# Editing a minibinder against a Bacteroides phage protein

The target was an HK97 gp10 family phage protein from Bacteroides. Its binding site combined hydrophobic helical surfaces, bordered by charged residues, with the edge of a strand.

Target sequence: MNNYEFDINTKSVTDMFNDFDKKLRKKTLVNVLKKSANILRKQTISNLKSVVKNIDRKDKYNNTLRKGIKVSVAKNSESVKVHLLGNYKLKWFELGTVPRYAKNFKRKKMQKERYTGSIKRYNFFANAKQQTETQVFNSIEENLTAIIKQINEKYKNK

The starting binder had 70 residues, with two helices joined by a long loop.

Starting sequence: MVSKEEKKEAKKNFREALIELLKSGKLVPELVKINAGGEEDPSDNKSAKSKLKEIYKKIAKELEEEKKKK

Folding the sequences together gives this model.
Amino acid sequence: MNNYEFDINTKSVTDMFNDFDKKLRKKTLVNVLKKSANILRKQTISNLKSVVKNIDRKDKYNNTLRKGIKVSVAKNSESVKVHLLGNYKLKWFELGTVPRYAKNFKRKKMQKERYTGSIKRYNFFANAKQQTETQVFNSIEENLTAIIKQINEKYKNK
Amino acid sequence: MVSKEEKKEAKKNFREALIELLKSGKLVPELVKINAGGEEDPSDNKSAKSKLKEIYKKIAKELEEEKKKK
């Protein structure tokens, strides 16, 4: 037996622990991570604004660069990620591009390649991660502290 | 039949068990990610797990200090 185990002589205490552990690990931690991920998403948007003139320009499908920066919950709800997959152009600005050339269009072929430009690697998302790391974990600490104290007070008063 | 003394002891045991659970590291999931969408660095997960473990230990210490004030 682990030395951190203790003798419980009532089922109600065991049931409270099972509910607490399950709730804290799966739903509550995911909700805290989602809130903290939003901090990173907001900073990523702010950094993108310094790279691209208009991140709210709509394409024909009503999509923007801003909307392409998304928060997703992993299957099984145990992790959260901020990602750039909602708009394929976002990674052009994050990672940069090699020199690009237009060759052929489906209906109007060019006889020779036309240079269409290259994009500098801006790392707007990587920089946002670094810029917000302390704030993200402070947010996690604050929210977990509040939730755990609330749970403790619940059983203290019953 | 559960007496008043048994209910009081159960509540005391819950607080102590919560403190020990927070210290144990069992509440830290195997994978803690706020994924940046770039290259994954395994040390990011190790660092995140360590920080979360310390958060739980700090909360446990706060609960211990509240217990001693009673």

Every structure and outcome here was computed, so better and worse describe predicted interfaces, with no laboratory measurement behind them. Each mutant was made from, and compared with, the best binder so far, called the working design. Edited residues always belong to the binder.

## Asn13→Tyr and Ile59→Trp

Asn13→Tyr with Ile59→Trp yielded a binder predicted to grip less firmly than the starting design. In the first helix, Asn13 had only grazed the target, while Ile59 in the second had nestled against target Leu144, Thr145 and Ile148. Tryptophan may have been too bulky there, but the mutant could not be placed reliably.

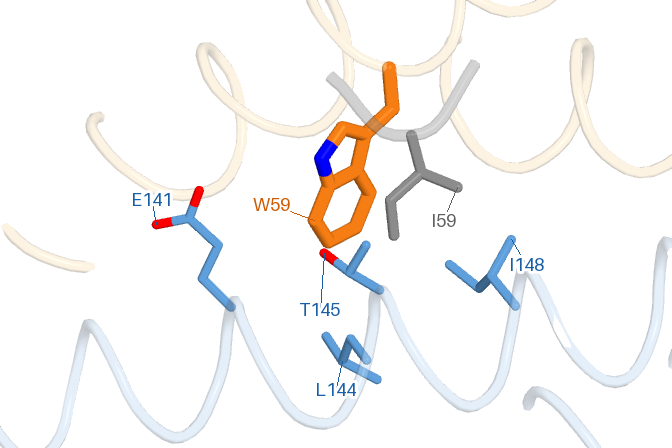
Ile59→Trp by target Leu144, Thr145 and Ile148, with the old side chain gray, the new one orange and target residues blue. Dashes in these pictures mark polar contacts in a single prediction; a bond that most other predictions lack is treated as absent in the text.

## Leu22→Ile and Asn35→Ile

Predicted affinity after Leu22→Ile and Asn35→Ile turned out lower. Leu22, in the first helix, had touched target Ile148, and loop residue Asn35 had shared a backbone hydrogen bond with target Val82. Isoleucine branches close to the backbone and might have strained either spot, though the new binding geometry was uncertain.

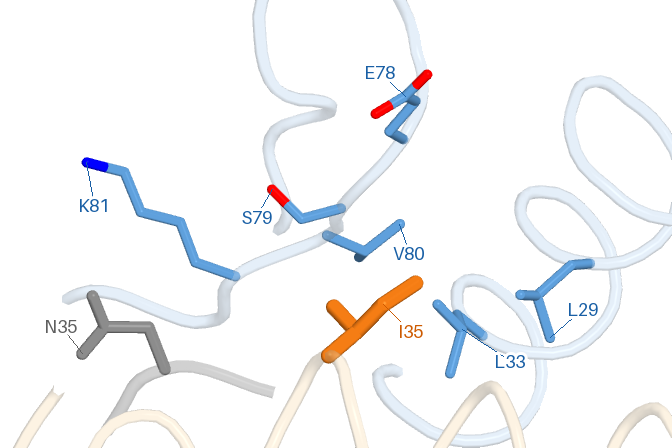
Asn35→Ile overlaid on the earlier pose, near target Glu78 through Lys81.

## Asn13→Trp and Leu27→Met

The computed affinity conferred by Asn13→Trp and Leu27→Met about equalled the working design's, and neither was kept. Trp13 reached target Val13, while loop residue 27 stayed on target Leu24 and traded Arg25 for Asp21. The binder shifted, gaining a backbone hydrogen bond to target Val80 and losing one to Arg25, so the changes may have cancelled.

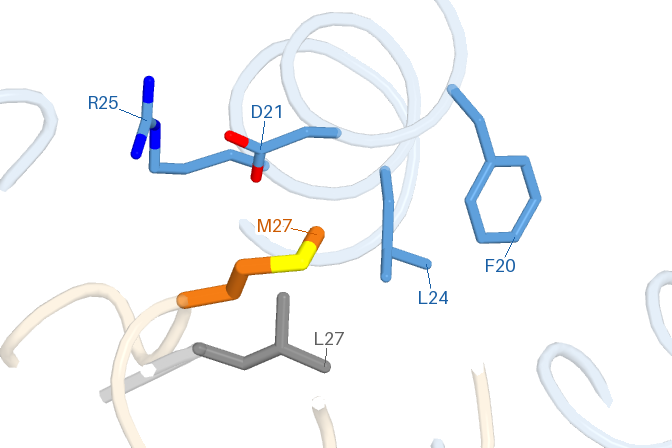
Leu27→Met beside target Phe20, Asp21, Leu24 and Arg25.

## Val28→Pro and Asn35→Phe

The binder bearing Val28→Pro and Asn35→Phe was predicted to stick far worse than the working design. Val28 had made no lasting contact, whereas the Asn35 backbone had paired with target Val82. Rigid proline or bulky phenylalanine could have distorted the loop, but there was no dependable structure to check.

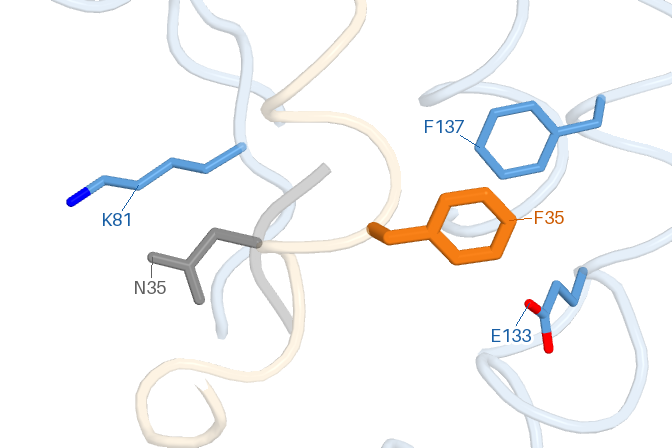
Asn35→Phe overlaid on the earlier pose, with target Lys81, Glu133 and Phe137.

## Ile34→Val and Ile55→Phe

Ile34→Val with Ile55→Phe gave a weaker modelled grip. Ile34 in the loop had rested on target Leu40, and Ile55 in the second helix on target Glu141. One edit trimmed a packing side chain and the other enlarged one. With the mutant's placement unresolved, neither could be singled out.

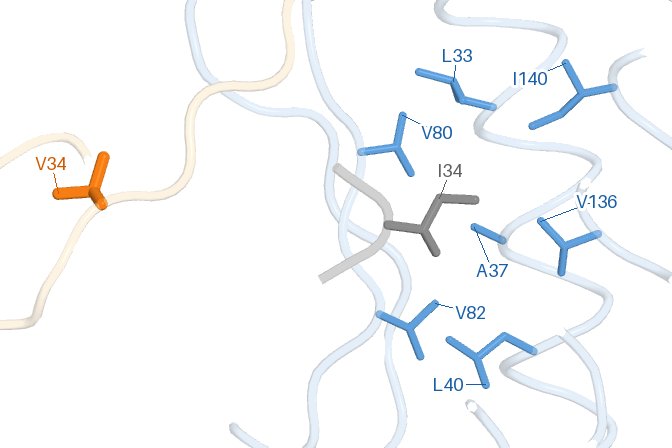
Ile34→Val overlaid on the earlier pose, among target residues including Leu40, Val80 and Val82.

## Phe14→Lys and Lys33→Tyr

Predicted affinity following Phe14→Lys and Lys33→Tyr turned out far higher, and this mutant became the working design. In the loop, Lys33 had only brushed target Ser79 and Val80. Tyr33 instead lay against target Leu40 and Lys129, whose hydrocarbon portions suit an aromatic ring.

In the first helix, Phe14 had contacted target Val13, Met16, Phe17 and Tyr155, of which Lys14 retained only Tyr155. The binder shifted, bringing its Arg15 against target Tyr155 and Lys156. Both the tyrosine packing and the repositioning could have helped, and the edits were never tested apart.

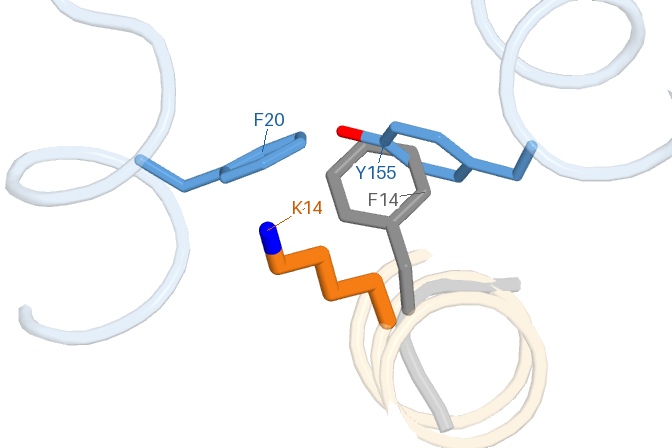
Phe14→Lys near target Phe20 and Tyr155, with the old binder overlaid on the new pose.

## Lys26→Met and Ala36→Gln

The affinity expected from the loop edits Lys26→Met and Ala36→Gln trailed the working design's. Lys26 had lacked a stable partner, and Met26 merely skimmed target Phe17 and Asp21. Gln36 touched target Glu94 and Leu95 just as alanine had, so the contacts did not explain the decline.

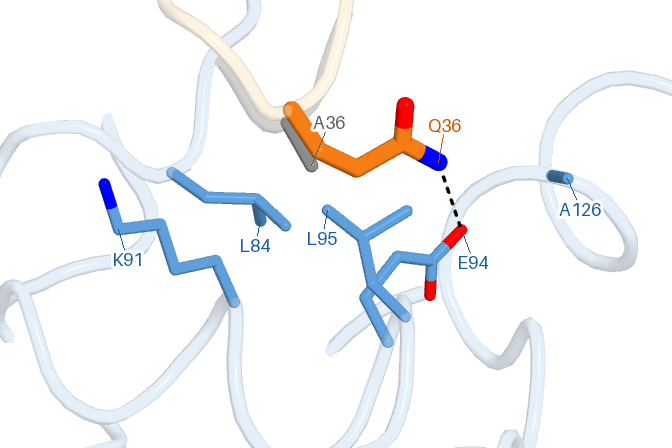
Ala36→Gln beside target Lys91, Glu94 and Leu95.

## Asn13→Phe and Ala48→Met

With Asn13→Phe and Ala48→Met, the binder was predicted to stick about as well as the working design, which stayed unchanged. Phe13 found target Ile8 where asparagine had no regular contact. Met48, in the second helix, met target Phe137 as alanine already had. The extra hydrophobic bulk brought no evident benefit.

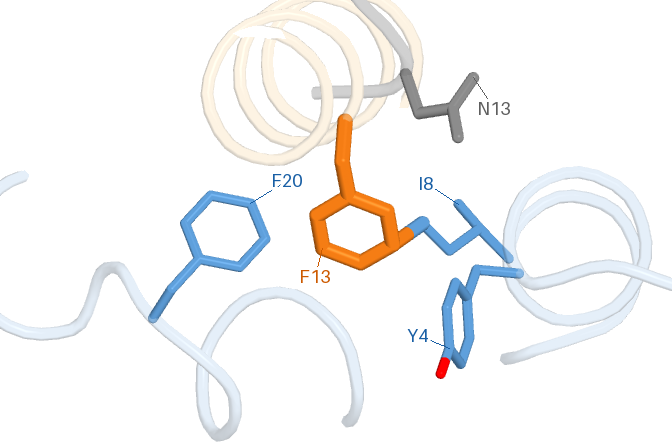
Asn13→Phe with target Tyr4, Ile8 and Phe20.

## Leu27→Gly

Leu27→Gly yielded a binder with a firmer predicted grip, and it became the working design. By this stage Leu27 had no consistent target contact. Glycine only grazed the target's Lys26, but binder Leu52 gained packing against target Leu33. Removing an idle side chain and freeing the backbone may have let the loop settle more comfortably.

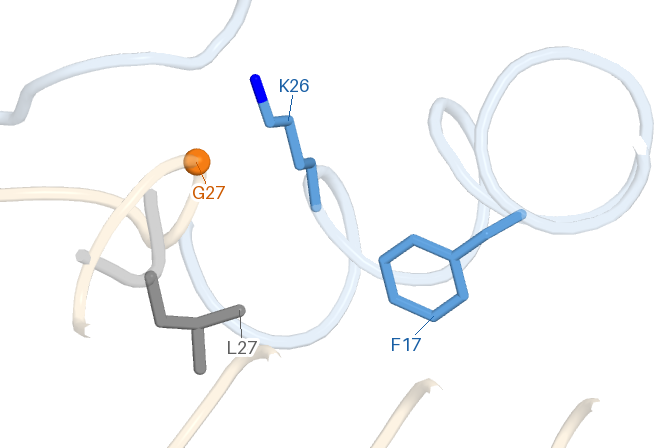
Leu27→Gly near target Phe17 and Lys26.

## Gly27→Leu and Tyr56→Leu

Computed affinity after Gly27→Leu and Tyr56→Leu came out lower. Where glycine had hardly reached the target, the restored leucine touched target Leu24, Arg25 and Leu29. In the second helix, Tyr56's packing against target Leu144 and Ile148 dwindled to glancing contact with leucine. Undoing the glycine edit probably cost something, and losing the ring's reach may have added to it.

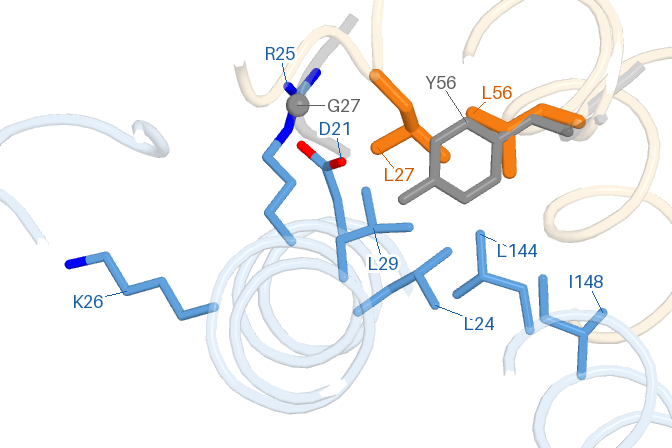
Gly27→Leu and Tyr56→Leu with target Leu24, Arg25, Leu29, Leu144 and Ile148.

## Glu30→Ile and Lys70→Phe

The modelled affinity conferred by Glu30→Ile and Lys70→Phe roughly matched the working design's, and the pair was left behind. Loop residue 30 kept its backbone hydrogen bonds to target Glu78 and Val80, which need no particular side chain, and added contact with Ser79. At the binder's tip, Phe70 removed a positive charge near target Lys156 but found no lasting partner.

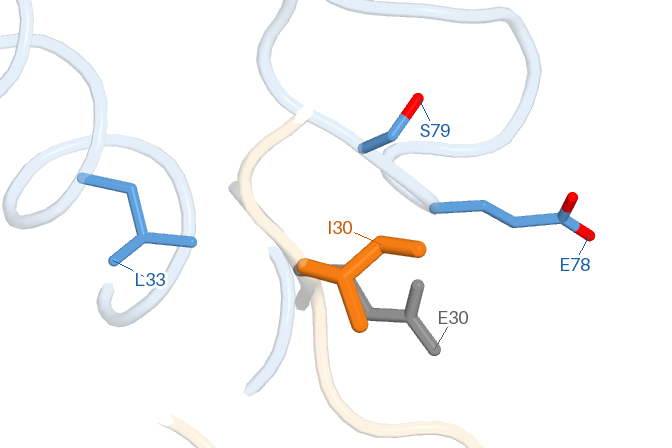
Glu30→Ile beside target Leu33, Glu78 and Ser79.

## Val28→Arg and Ile55→Asn

The binder carrying Val28→Arg and Ile55→Asn was expected to stick far worse than the working design. Val28 had lightly touched target Glu78, while Ile55 had sat against target Ile140 and Glu141. Polar asparagine would be a poor substitute on that partly greasy surface. Arginine could also have upset the loop, and no trustworthy pose emerged.

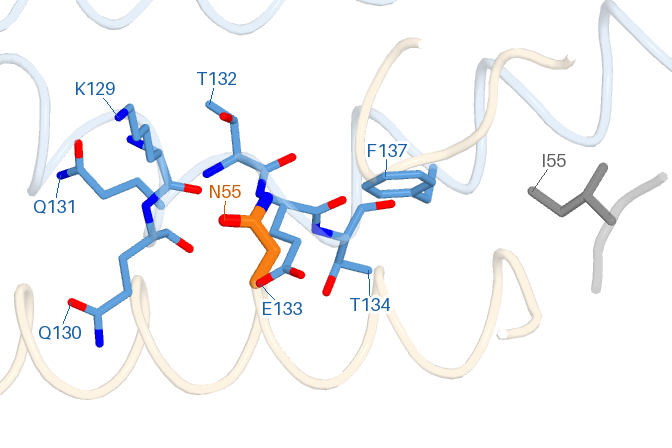
Ile55→Asn overlaid on the earlier pose, with target Lys129 through Thr134 and Phe137.

## Leu52→Met and Lys70→Glu

Leu52→Met with Lys70→Glu produced a binder predicted to grip more firmly, and both edits entered the working design. Leu52, in the second helix, had touched only target Leu33. The longer, flexible methionine also reached target Phe137 and Ile140. Glu70 replaced a like-charge pairing with a salt bridge to target Lys156. Either change could account for the gain.

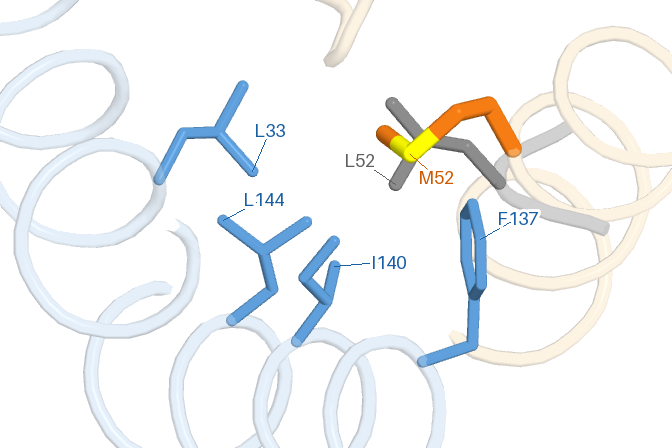
Leu52→Met among target Leu33, Phe137, Ile140 and Leu144.

## Leu63→Tyr and Glu70→Trp

Predicted affinity following Leu63→Tyr and Glu70→Trp proved far lower. Residue 63, in the second helix, remained against target Asn152. Trp70 touched target Asn152 and Lys156 but gave up the salt bridge. First-helix contacts also rearranged, with binder Ala17 leaving target Phe17 and binder Leu18 leaving Asn152. Crowding and the lost charge may both have contributed.

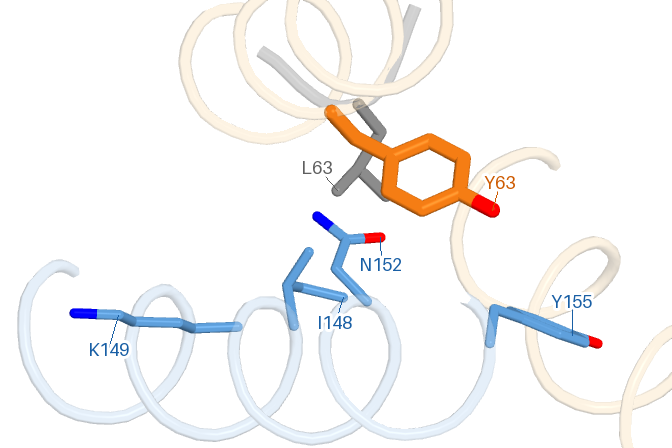
Leu63→Tyr beside target Ile148, Lys149, Asn152 and Tyr155.

## Arg15→Thr and Glu20→Ile

The computed affinity with Arg15→Thr and Glu20→Ile, both in the first helix, fell far short of the working design's. Arg15 had hydrogen-bonded to target Asn152 and leaned on Tyr155 and Lys156, and threonine kept none of this. The binder adopted a different pose, with the formerly unengaged residue 20 against target Leu40, Val82, Phe125 and Lys129. A lost anchor or a competing hydrophobic patch may have caused the move.

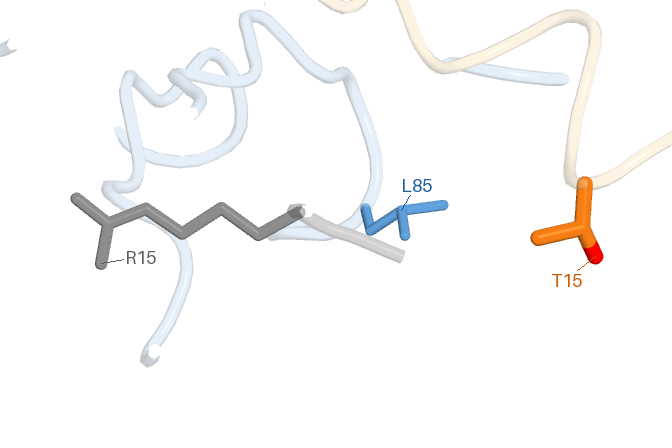
Arg15→Thr with target Leu85, the old binder overlaid on the new pose.

## Ile59→His

The binder bearing Ile59→His was predicted to stick worse than the working design. Histidine stayed against target Thr145 and Ile148 and hydrogen-bonded to Thr145, but lost Leu144. Nearby, binder Ile55 lost target Ile140, and binder Tyr56 lost target Ile148. The polar bond apparently did not repay the disturbed hydrophobic packing.

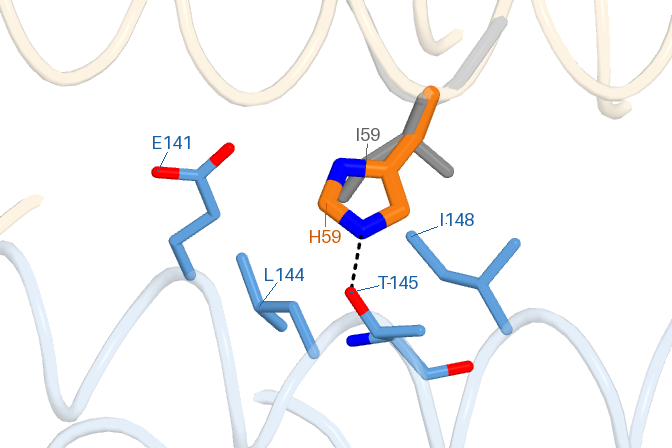
Ile59→His against target Glu141, Leu144, Thr145 and Ile148.

## Glu30→Lys and Glu66→Asp

Glu30→Lys with Glu66→Asp left the modelled grip about as firm, and neither was adopted. Despite its reversed charge, residue 30 kept its backbone bond to target Val80 and regained one to Glu78. In the second helix, the shorter Asp66 preserved the salt bridge to target Lys156 and stayed near the like-charged Glu153.

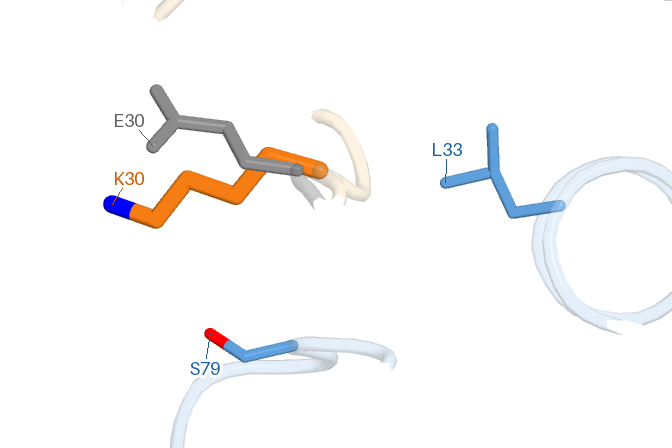
Glu30→Lys near target Leu33 and Ser79.

## Glu20→Gln and Asp44→Tyr

Predicted affinity after Glu20→Gln and Asp44→Tyr was essentially unchanged, so the working design stood. Residue 20 still had no steady partner. In the second helix, Tyr44 exchanged a salt bridge with target Lys129 for packing against Lys129 and Glu133 and a hydrogen bond to the target's Gln130 backbone, seemingly an even trade.

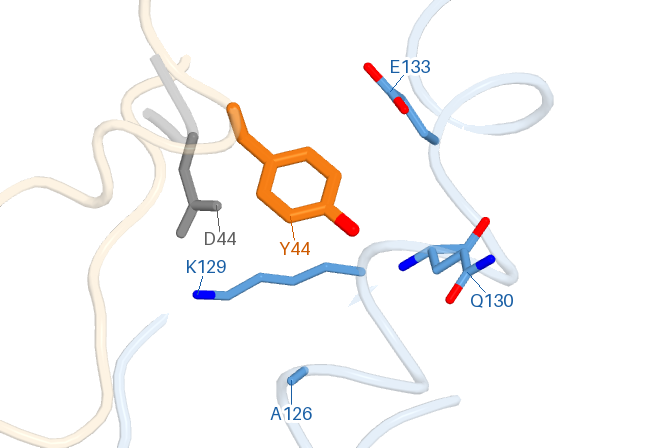
Asp44→Tyr beside target Ala126, Lys129, Gln130 and Glu133.

## Leu63→Trp

The expected affinity conferred by Leu63→Trp trailed the working design's. Tryptophan kept leucine's contact with target Asn152 and added Ile148. However, binder Ala17 and Leu18 lost target Phe17 and Asn152 respectively, and binder Gly27 lost its hydrogen bond to target Arg25. The same first-helix losses had accompanied Tyr63, suggesting that a large ring here displaces that helix.

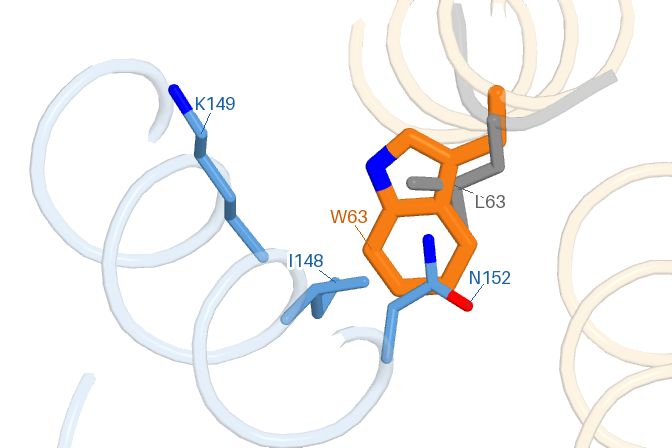
Leu63→Trp beside target Ile148, Lys149 and Asn152.

## The resulting design and what the target wants

The best design carried Phe14→Lys, Leu27→Gly, Lys33→Tyr, Leu52→Met and Lys70→Glu. It was predicted to bind far better than the start, with a confidently modelled interface.

Final sequence: MVSKEEKKEAKKNKREALIELLKSGKGVPELVYINAGGEEDPSDNKSAKSKMKEIYKKIAKELEEEKKKE

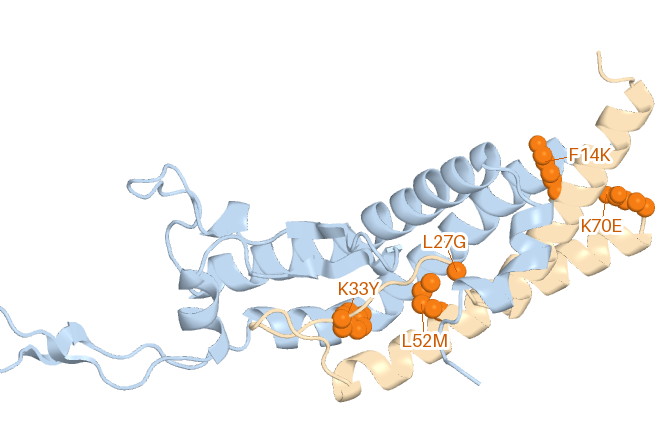
The whole final complex, with the target pale blue, the binder pale orange and side chains that differ from the start as orange spheres.

The predictions favored a well-fitted hydrophobic face on the binder's second helix. Met52 reached target Leu33, Phe137 and Ile140, while binder Ile55, Tyr56 and Ile59 followed the target helix from Ile140 to Ile148. Complementary charges lined this face: binder Asp44, Lys51, Lys58 and Glu62 paired with target Lys129, Glu133, Glu141 and Lys149, and acids at binder positions 66 and 70 met target Lys156.

In the loop, the predictions favored glycine at 27 and backbone pairing from positions 30 and 32 to target Val80, with a variety of side chains tolerated at 30. The largest gain came jointly from an aromatic residue at 33, against target Leu40, and lysine at 14, which joined binder Arg15 against target Tyr155.

The clearest things to avoid were histidine at binder position 59 and tryptophan at 63, each tested alone. Paired edits also cautioned, less directly, against replacing the binder's Arg15, Val28, Asn35, Ile55 or Tyr56. Extra bulk often made new contacts without improving predicted binding, so a side chain's fit with its neighbors appeared to matter more than its size.